Maturing a nanobody against a bacterial (S)-ureidoglycine aminohydrolase cupin domain, one mutant at a time

The target is an (S)-ureidoglycine aminohydrolase cupin domain-containing protein from Bacteria.

Target sequence, numbered from its first residue: MNISSIIPIGREGRTAFVPPLDSYQILSDSWIEQEFHSLRTRSSQVTVGYWTGEPGRVRIEPWPYTEVCVIKAGRVAVVDSDGRQREFGPGDSFIVPKGFVGEWVTLEPAAKVFIAVE

Starting nanobody, the binder, numbered straight along the chain: QVQLVESGGGLVQAGGSLRLSCAASGSISSKDVMGWYRQAPGKQRELVAAINGRGSAVYADSVKGRFTISRDNAKNTVYLQMNSLKPGDTAVYYCNLQQRVRAGFEAYWGQGTQVTVSS

Predicted structure:
Amino acid sequence: MNISSIIPIGREGRTAFVPPLDSYQILSDSWIEQEFHSLRTRSSQVTVGYWTGEPGRVRIEPWPYTEVCVIKAGRVAVVDSDGRQREFGPGDSFIVPKGFVGEWVTLEPAAKVFIAVE
Amino acid sequence: QVQLVESGGGLVQAGGSLRLSCAASGSISSKDVMGWYRQAPGKQRELVAAINGRGSAVYADSVKGRFTISRDNAKNTVYLQMNSLKPGDTAVYYCNLQQRVRAGFEAYWGQGTQVTVSS
């Protein structure tokens, strides 16, 4: 196994996909996002990729997997069921655990690296 | 399982219009994402347009302002209106449907329909 087995994470050279809405409740006028996958296991237990989104707000009840997020651009917030929030910007990293009930807010055009683990 | 049947491809002169249709059948949901991809010879398949279950659409930069995606959830059908066609739009166009499965999704593809734009 050599250097060609190393997989960069990013959008360059990758097909854009729009993720399905399964547990999403869109709270803004629209919801626009794309994913670019670097790794997806055959059983879809793990997905690693790059995400872009436009300003908007969704409620997720619950997060269907644990998600590691590394913000590359823009600003986002996560809001719990009590209305408490945390905001994240470029260079910040955080985990949304599977089962979390709350909102994802894209505050400005944003991008992240993500790892979704069931 | 999901089956996708495309129609509406063909030969058209530059500047012309075509409308593609794709009917989905099987285990499908209004929350699924439907879309169109295209592949020209020797190139990777690329996203043309996709629309989520709430009507929000994403377009490739090369088709913005010329192509419009729409869906009819009652008929499980997605449409692509292609206006101001250019020879560079020549490709096989594939219907796509994506369903959330665990931490990823499962993708289904149609057989493809040829679009050829002559100068």

Every structure and every binding outcome described here was computed by a structure prediction model; none was measured in the laboratory.

The first mutant carried Q99M, in the long CDR3 loop of the binder. What was modeled in this case was a swap of a polar side chain for a nonpolar one, and it appeared to impair predicted binding to the target. Q99 had only grazed the target's P20, and M99 did no more. The recorded losses were elsewhere: the binder's R102 gave up contacts with the target's S44, Q45 and E118. Why a change at position 99 should disturb R102 is not clear from the contacts. The starting nanobody remained the working design.

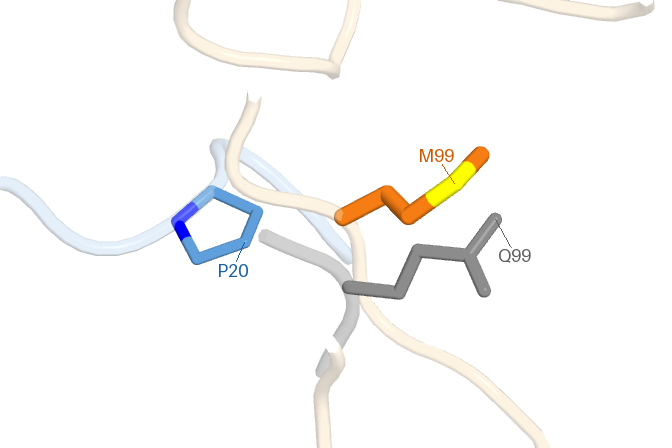
Q99M in close-up, with the old side chain in gray, the new one in orange and the target's P20 in blue. Dashes in these pictures mark polar contacts in a single prediction; some don't hold up in repeat predictions, and the text doesn't count them.

The second mutant carried A107P, near the end of CDR3. Under A107P, binding to the target was predicted to be better. Neither A107 nor P107 held a lasting contact with the target, so any benefit was indirect. The binder's Q44 gained a hydrogen bond to the target's T15, while R102 lost its contacts with S44 and Q45 and its salt bridge with E118. Proline stiffens a backbone, which may have steadied the loop, but the contacts do not show this. P107 was carried forward.

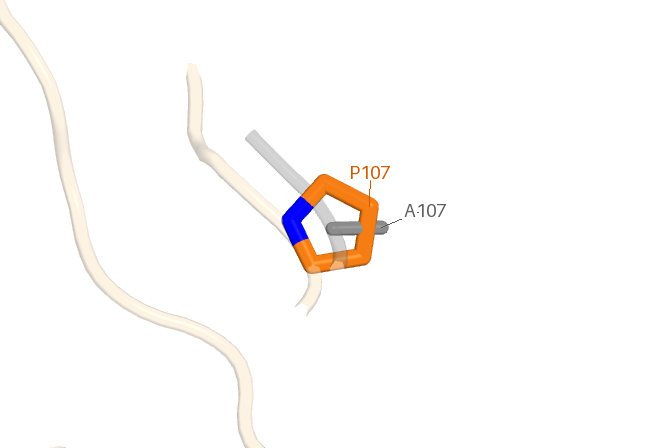
A107P in close-up, with no target residue near enough to be drawn.

Next came R54V, in CDR2. When R54V was introduced into the working design, predicted binding to the target declined. R54 had touched the target's I26 and made a side-chain hydrogen bond to that residue's backbone. V54 still touched I26, but the hydrogen bond was gone. Valine's side chain cannot form one, which probably accounts for part of the loss. A contact between the binder's A103 and the target's E118 also disappeared. R54 was kept.

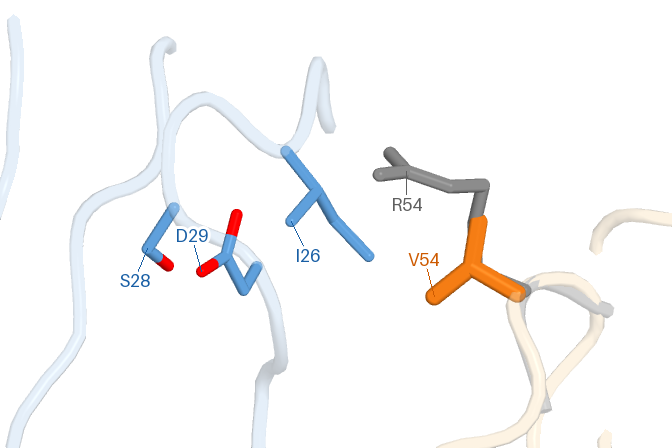
R54V in close-up, beside the target's I26, S28 and D29.

The following mutant changed the neighboring CDR2 residue, G53N. What was modeled in this case was a polar side chain where glycine has none, and it appeared to impair predicted binding to the target. G53 had sat at the fringe of the interface, just reaching the target's L21, and N53 reached it no more firmly. The contacts offer no explanation for the decline. G53 stayed in place.

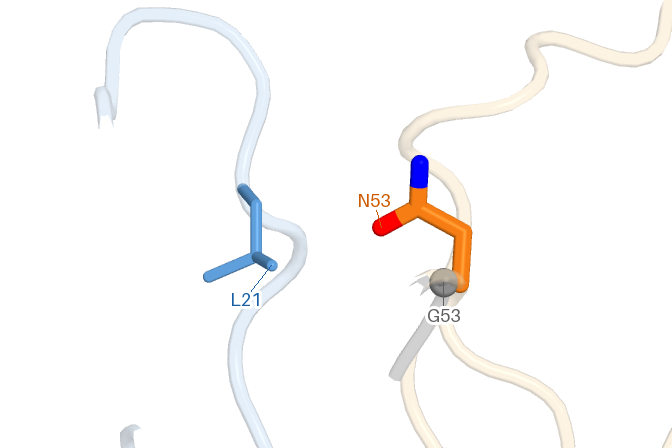
G53N in close-up, beside the target's L21.

Attention then moved to the middle of CDR3 with A103N. Under A103N, binding to the target was predicted to be worse. A103 had rested against the target's Y65 and E118; N103 lost Y65 and kept only a loose approach to E118 and R40. The binder's R100 gained a salt bridge with E118, yet the prediction still fell. One likely reason is that asparagine, larger and more polar than alanine, suits the spot beside Y65 less well. A103 was retained.

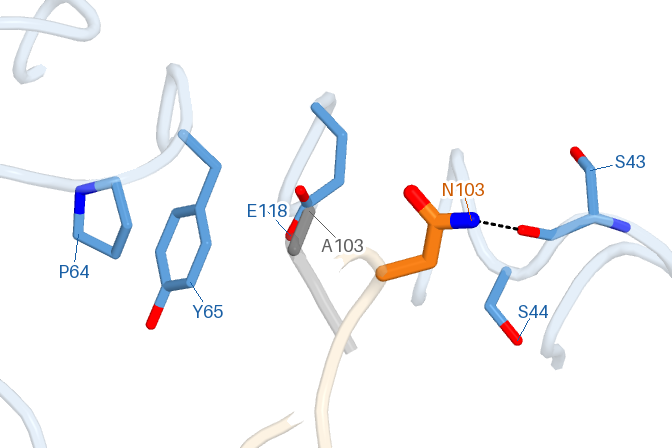
A103N in close-up, beside the target's S43, S44, P64, Y65 and E118.

The next mutant combined three CDR2 mutations: G53H, S56P and V58Q. When G53H, S56P and V58Q were introduced together into the working design, predicted binding to the target improved. H53 had a slight contact with the target's D22 in place of L21. S56 had touched W31 and hydrogen-bonded to its backbone; P56 gave up both and met S30 instead. V58 had touched V18 and Q34, whereas Q58 touched I32. Elsewhere, the binder's R54 gained a hydrogen bond to the backbone of the target's Y24, Q98 gained one to the backbone of V18, and V101 met S44, while K31 lost its contacts with L21 and D22. Those new hydrogen bonds may have helped, but nothing here separates the three mutations, so none can be credited alone. All three were carried forward.

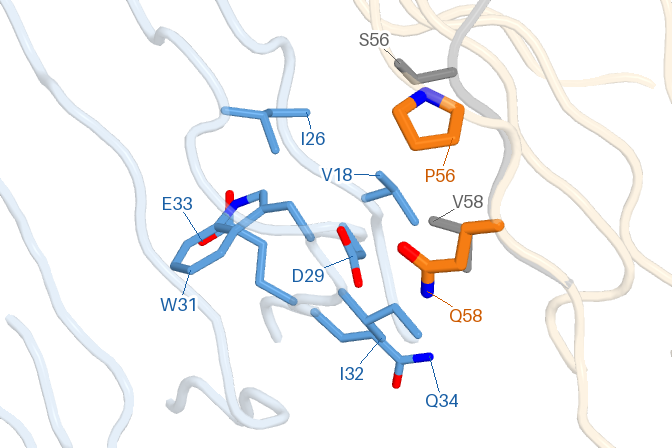
V58Q and S56P in close-up, with the old binder laid onto the new pose, beside the target's V18, I26, D29, W31, I32, E33 and Q34.

V33I followed, in CDR1. What was modeled in this case was a slightly larger nonpolar side chain, and it appeared to impair predicted binding to the target. V33 had rested on the target's V18 and P20, and I33 rested on the same two residues. The binder's K31 regained D22 and Q44 gained a hydrogen bond to the backbone of G13, but P107 lost its contact with F17. The extra bulk brought no new partner at position 33, which suggests that valine already filled the space adequately. V33 was kept.

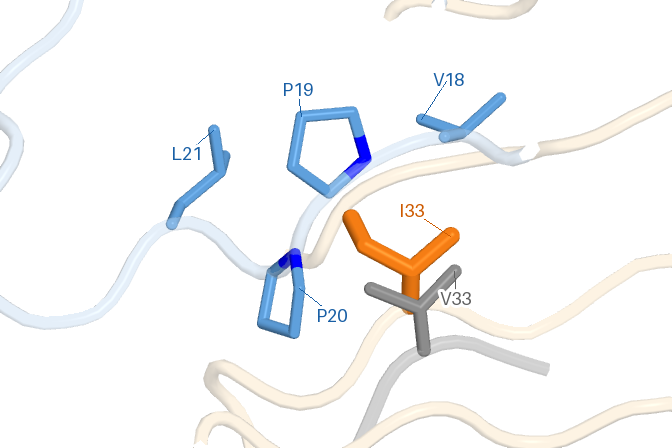
V33I in close-up, beside the target's V18, P19, P20 and L21.

The next mutant returned to position 103 with A103L. Under A103L, binding to the target was predicted to be much worse. In the working design, A103 was joined to the target's S44 by a backbone-to-backbone hydrogen bond, made another through its own backbone to T47, and touched Y65, A116 and V117. L103 touched S44, Q45, Y65 and E118, but both hydrogen bonds were gone, as were the contacts with A116 and V117. Leucine's larger side chain probably could not be accommodated without disturbing that backbone pairing. A103 stayed.

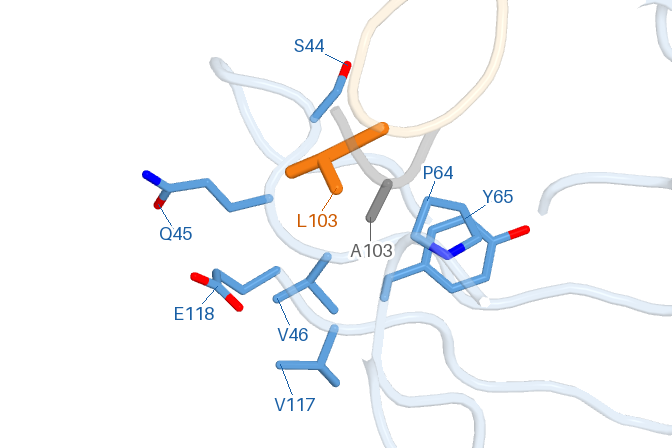
A103L in close-up, beside the target's S44, Q45, V46, P64, Y65, V117 and E118.

F105I came next, two residues further along CDR3. When F105I was introduced into the working design, predicted binding to the target improved. F105 had lain against the target's F17, P19, P20 and H37, with a hydrogen bond from its backbone to R40. I105 kept all of this except F17, while the binder's R100 lost its contact with P20 and its hydrogen bond to that residue's backbone. On contacts alone this looks like a net loss, so they do not explain the gain. They show only that a smaller nonpolar side chain could still cover the two prolines. I105 was carried forward.

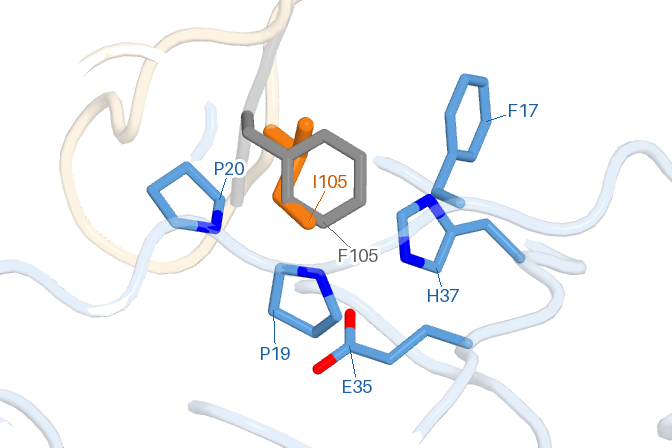
F105I in close-up, beside the target's F17, P19, P20, E35 and H37.

Position 103 was then changed again, this time by A103M. What was modeled in this case was a long, flexible nonpolar side chain, and it appeared to impair predicted binding to the target severely. M103 kept the backbone hydrogen bond to the target's T47 and the contacts with Y65, A116 and V117, and it added S44 and E118. What it lost was the backbone pairing with S44. The binder's V101 and R102 also lost contact with S44, and R102 with Q45. More side-chain contact evidently did not compensate, which again points to a need for a small residue. A103 was retained.

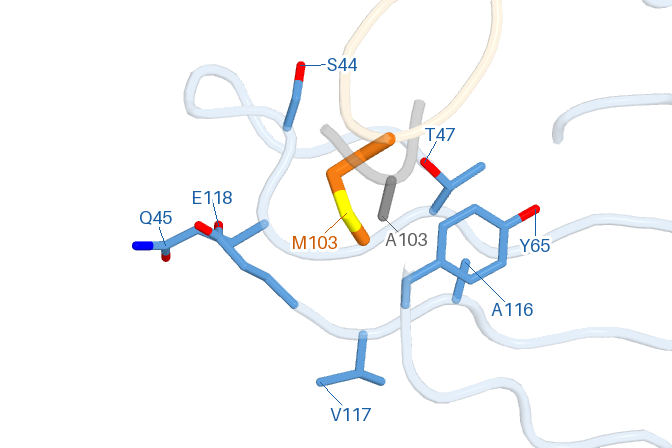
A103M in close-up, beside the target's S44, Q45, T47, Y65, A116, V117 and E118.

The next mutation, N52I, fell in CDR2. Under N52I, binding to the target was predicted to be about the same. Both N52 and I52 touched the target's L21. The binder's R100 exchanged its salt bridge with D22 for a contact with P20. A nonpolar side chain is a reasonable neighbor for leucine, but here it seemed to offer no advantage over asparagine. N52 was kept.

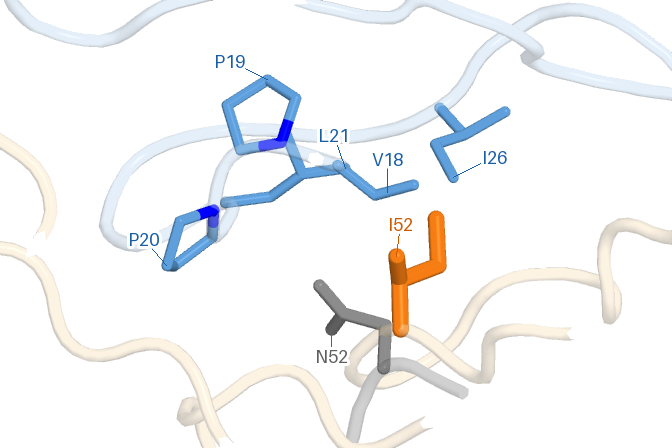
N52I in close-up, beside the target's V18, P19, P20, L21 and I26.

G104D then altered the glycine between A103 and I105 in CDR3. When G104D was introduced into the working design, predicted binding to the target declined sharply. G104 had only skirted the target's R40, S44 and T47, and D104 only skirted R40 and Q45. The surrounding losses were larger: the binder's R100 lost its salt bridge with D22, V101 its contact with S44, and R102 its hydrogen bond to the backbone of S43. Aspartate adds both bulk and charge where glycine had neither, and this probably upset the loop. G104 stayed.

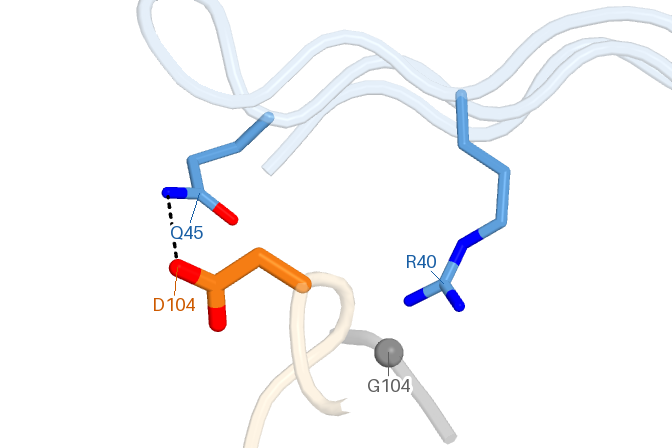
G104D in close-up, with the old binder laid onto the new pose, beside the target's R40 and Q45.

Another triple mutant followed: H53G, Q58Y and I105F. What was modeled in this case restored the starting residues at positions 53 and 105 and placed a new one at 58, and it appeared to impair predicted binding to the target severely. G53 lost the faint contact with the target's D22. Y58 touched V18, I32 and Q34 and hydrogen-bonded to Q34, where Q58 had made only loose contacts. F105 regained F17 and kept the rest. The binder's W109 lost T15, although Y37, L47 and R54 each gained a contact. The mutant thus made more contacts at the changed positions and still fared badly, for reasons the contacts do not reveal. The three mutations cannot be separated, and none was kept.

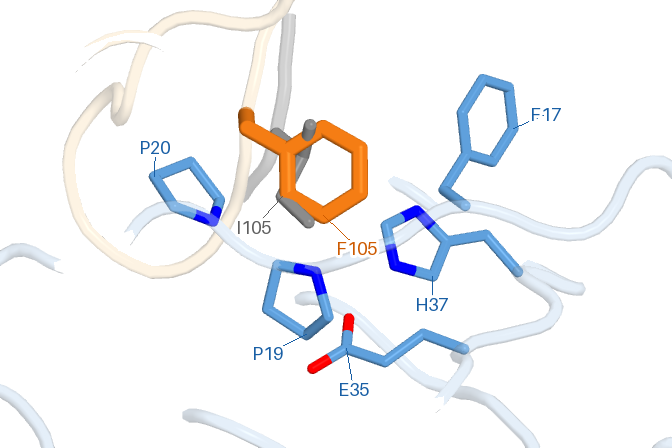
I105F in close-up, beside the target's F17, P19, P20, E35 and H37.

I105E tested the same CDR3 position alone. Under I105E, binding to the target was predicted to be much worse. E105 kept the backbone hydrogen bond to the target's R40 but lost P19, P20 and H37. The binder's R100 also lost its contact and salt bridge with D22. A charged side chain is a poor match for a pair of prolines, which is the likeliest reason for the fall. I105 was retained.

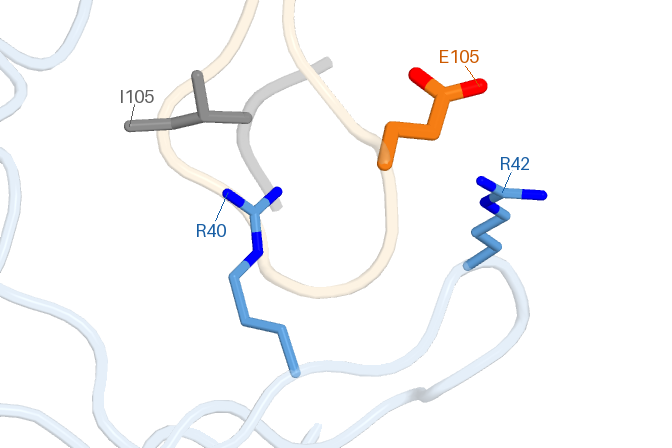
I105E in close-up, with the old binder laid onto the new pose, beside the target's R40 and R42.

The next mutant made three CDR3 mutations at once: Q98V, R102W and A103V. When Q98V, R102W and A103V were introduced into the working design, predicted binding to the target declined sharply. V98 met the target's P20 but lost F17 and the hydrogen bond to the backbone of V18. W102 touched only Q45, whereas R102 had also reached S44 and E118, with a salt bridge to E118 and a hydrogen bond to the backbone of S43. V103 kept its backbone hydrogen bond to T47 but not the pairing with S44. The lost polar and charged partners probably mattered, though the share of each mutation is unknown. None was carried forward.

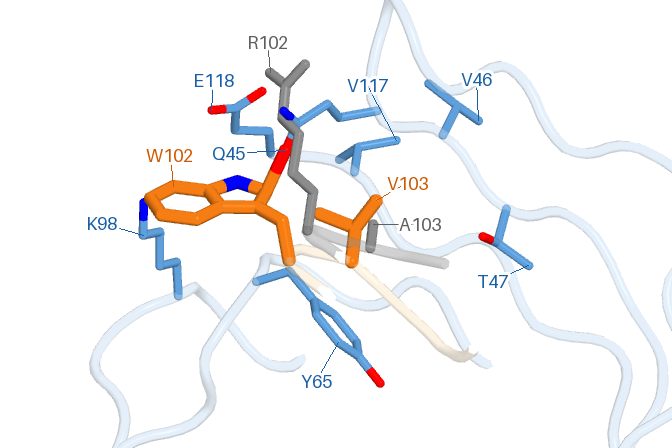
A103V and R102W in close-up, beside the target's Q45, V46, T47, Y65, K98, V117 and E118.

Q58I came next, in CDR2. What was modeled in this case was a nonpolar side chain in place of a polar one, and it appeared to leave predicted binding to the target essentially unaffected. Q58 had hovered near the target's V18, I32, E33 and Q34, while I58 settled more firmly against V18 and I32. The closer nonpolar contact may simply have offset the loss of polarity. Q58 was kept.

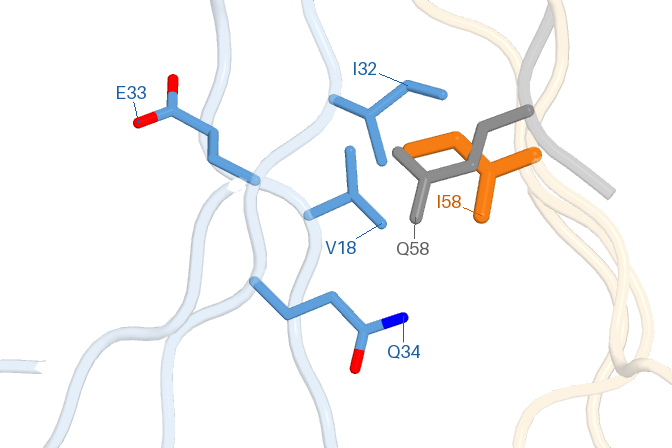
Q58I in close-up, beside the target's V18, I32, E33 and Q34.

P56L changed another CDR2 residue. Under P56L, binding to the target was predicted to be about the same. P56 had lightly approached the target's I26 and W31; L56 made a firmer contact with I26. Against that, the binder's N52 lost L21, and R100 traded its salt bridge with D22 for a contact with P20. These small exchanges may have roughly canceled out. P56 stayed.

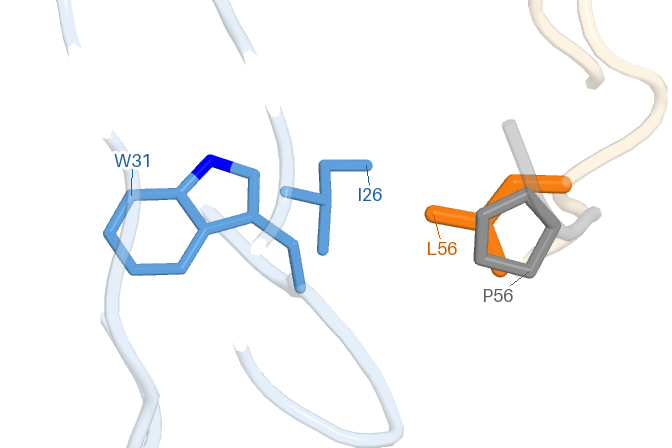
P56L in close-up, beside the target's I26 and W31.

The best design overall was therefore the one that had accumulated A107P, then G53H, S56P and V58Q, then F105I. Its binding was predicted to be much better than that of the starting nanobody.

Final nanobody sequence: QVQLVESGGGLVQAGGSLRLSCAASGSISSKDVMGWYRQAPGKQRELVAAINHRGPAQYADSVKGRFTISRDNAKNTVYLQMNSLKPGDTAVYYCNLQQRVRAGIEPYWGQGTQVTVSS

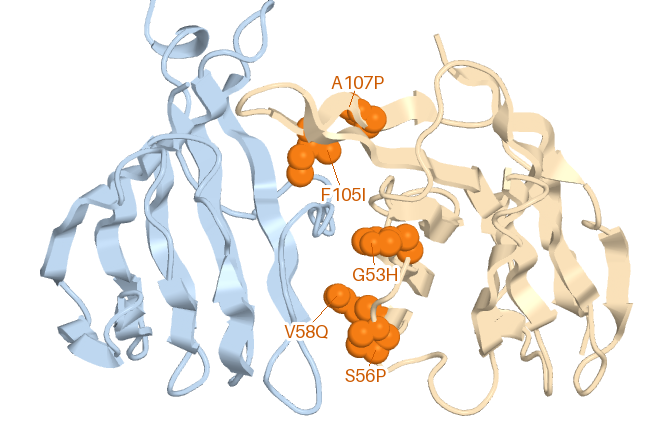
The whole final complex, with the target in pale blue, the binder in pale orange, and the side chains that differ from the start as orange spheres.

What this target appears to want is a CDR3 that lies close against it. The predictions favor alanine at 103: asparagine, leucine and methionine each did worse alone, and valine did so in company. A small side chain there seems to protect the backbone pairing with the target's S44. They favor glycine at 104, where aspartate was costly, and a nonpolar residue at 105 to cover the target's P19 and P20. Isoleucine did better than phenylalanine there, and glutamate did badly. Proline at 107 was favored without making a contact that would explain it.

Around this core, the predictions favor keeping V33 against the target's V18 and P20, and R54 for its hydrogen bonds to the target's backbone. Positions 52, 56 and 58 looked more forgiving, since single changes there in the later design made little difference. The benefit of H53, P56 and Q58 was seen only for the three together. R102 faces the target's E118 and Q98 reaches the backbone of V18, so polar or charged side chains seem sensible at both, but neither was tested alone. The main things to avoid are bulk at 103, a charged side chain at 104 or 105, and the assumption that more contacts must mean stronger predicted binding.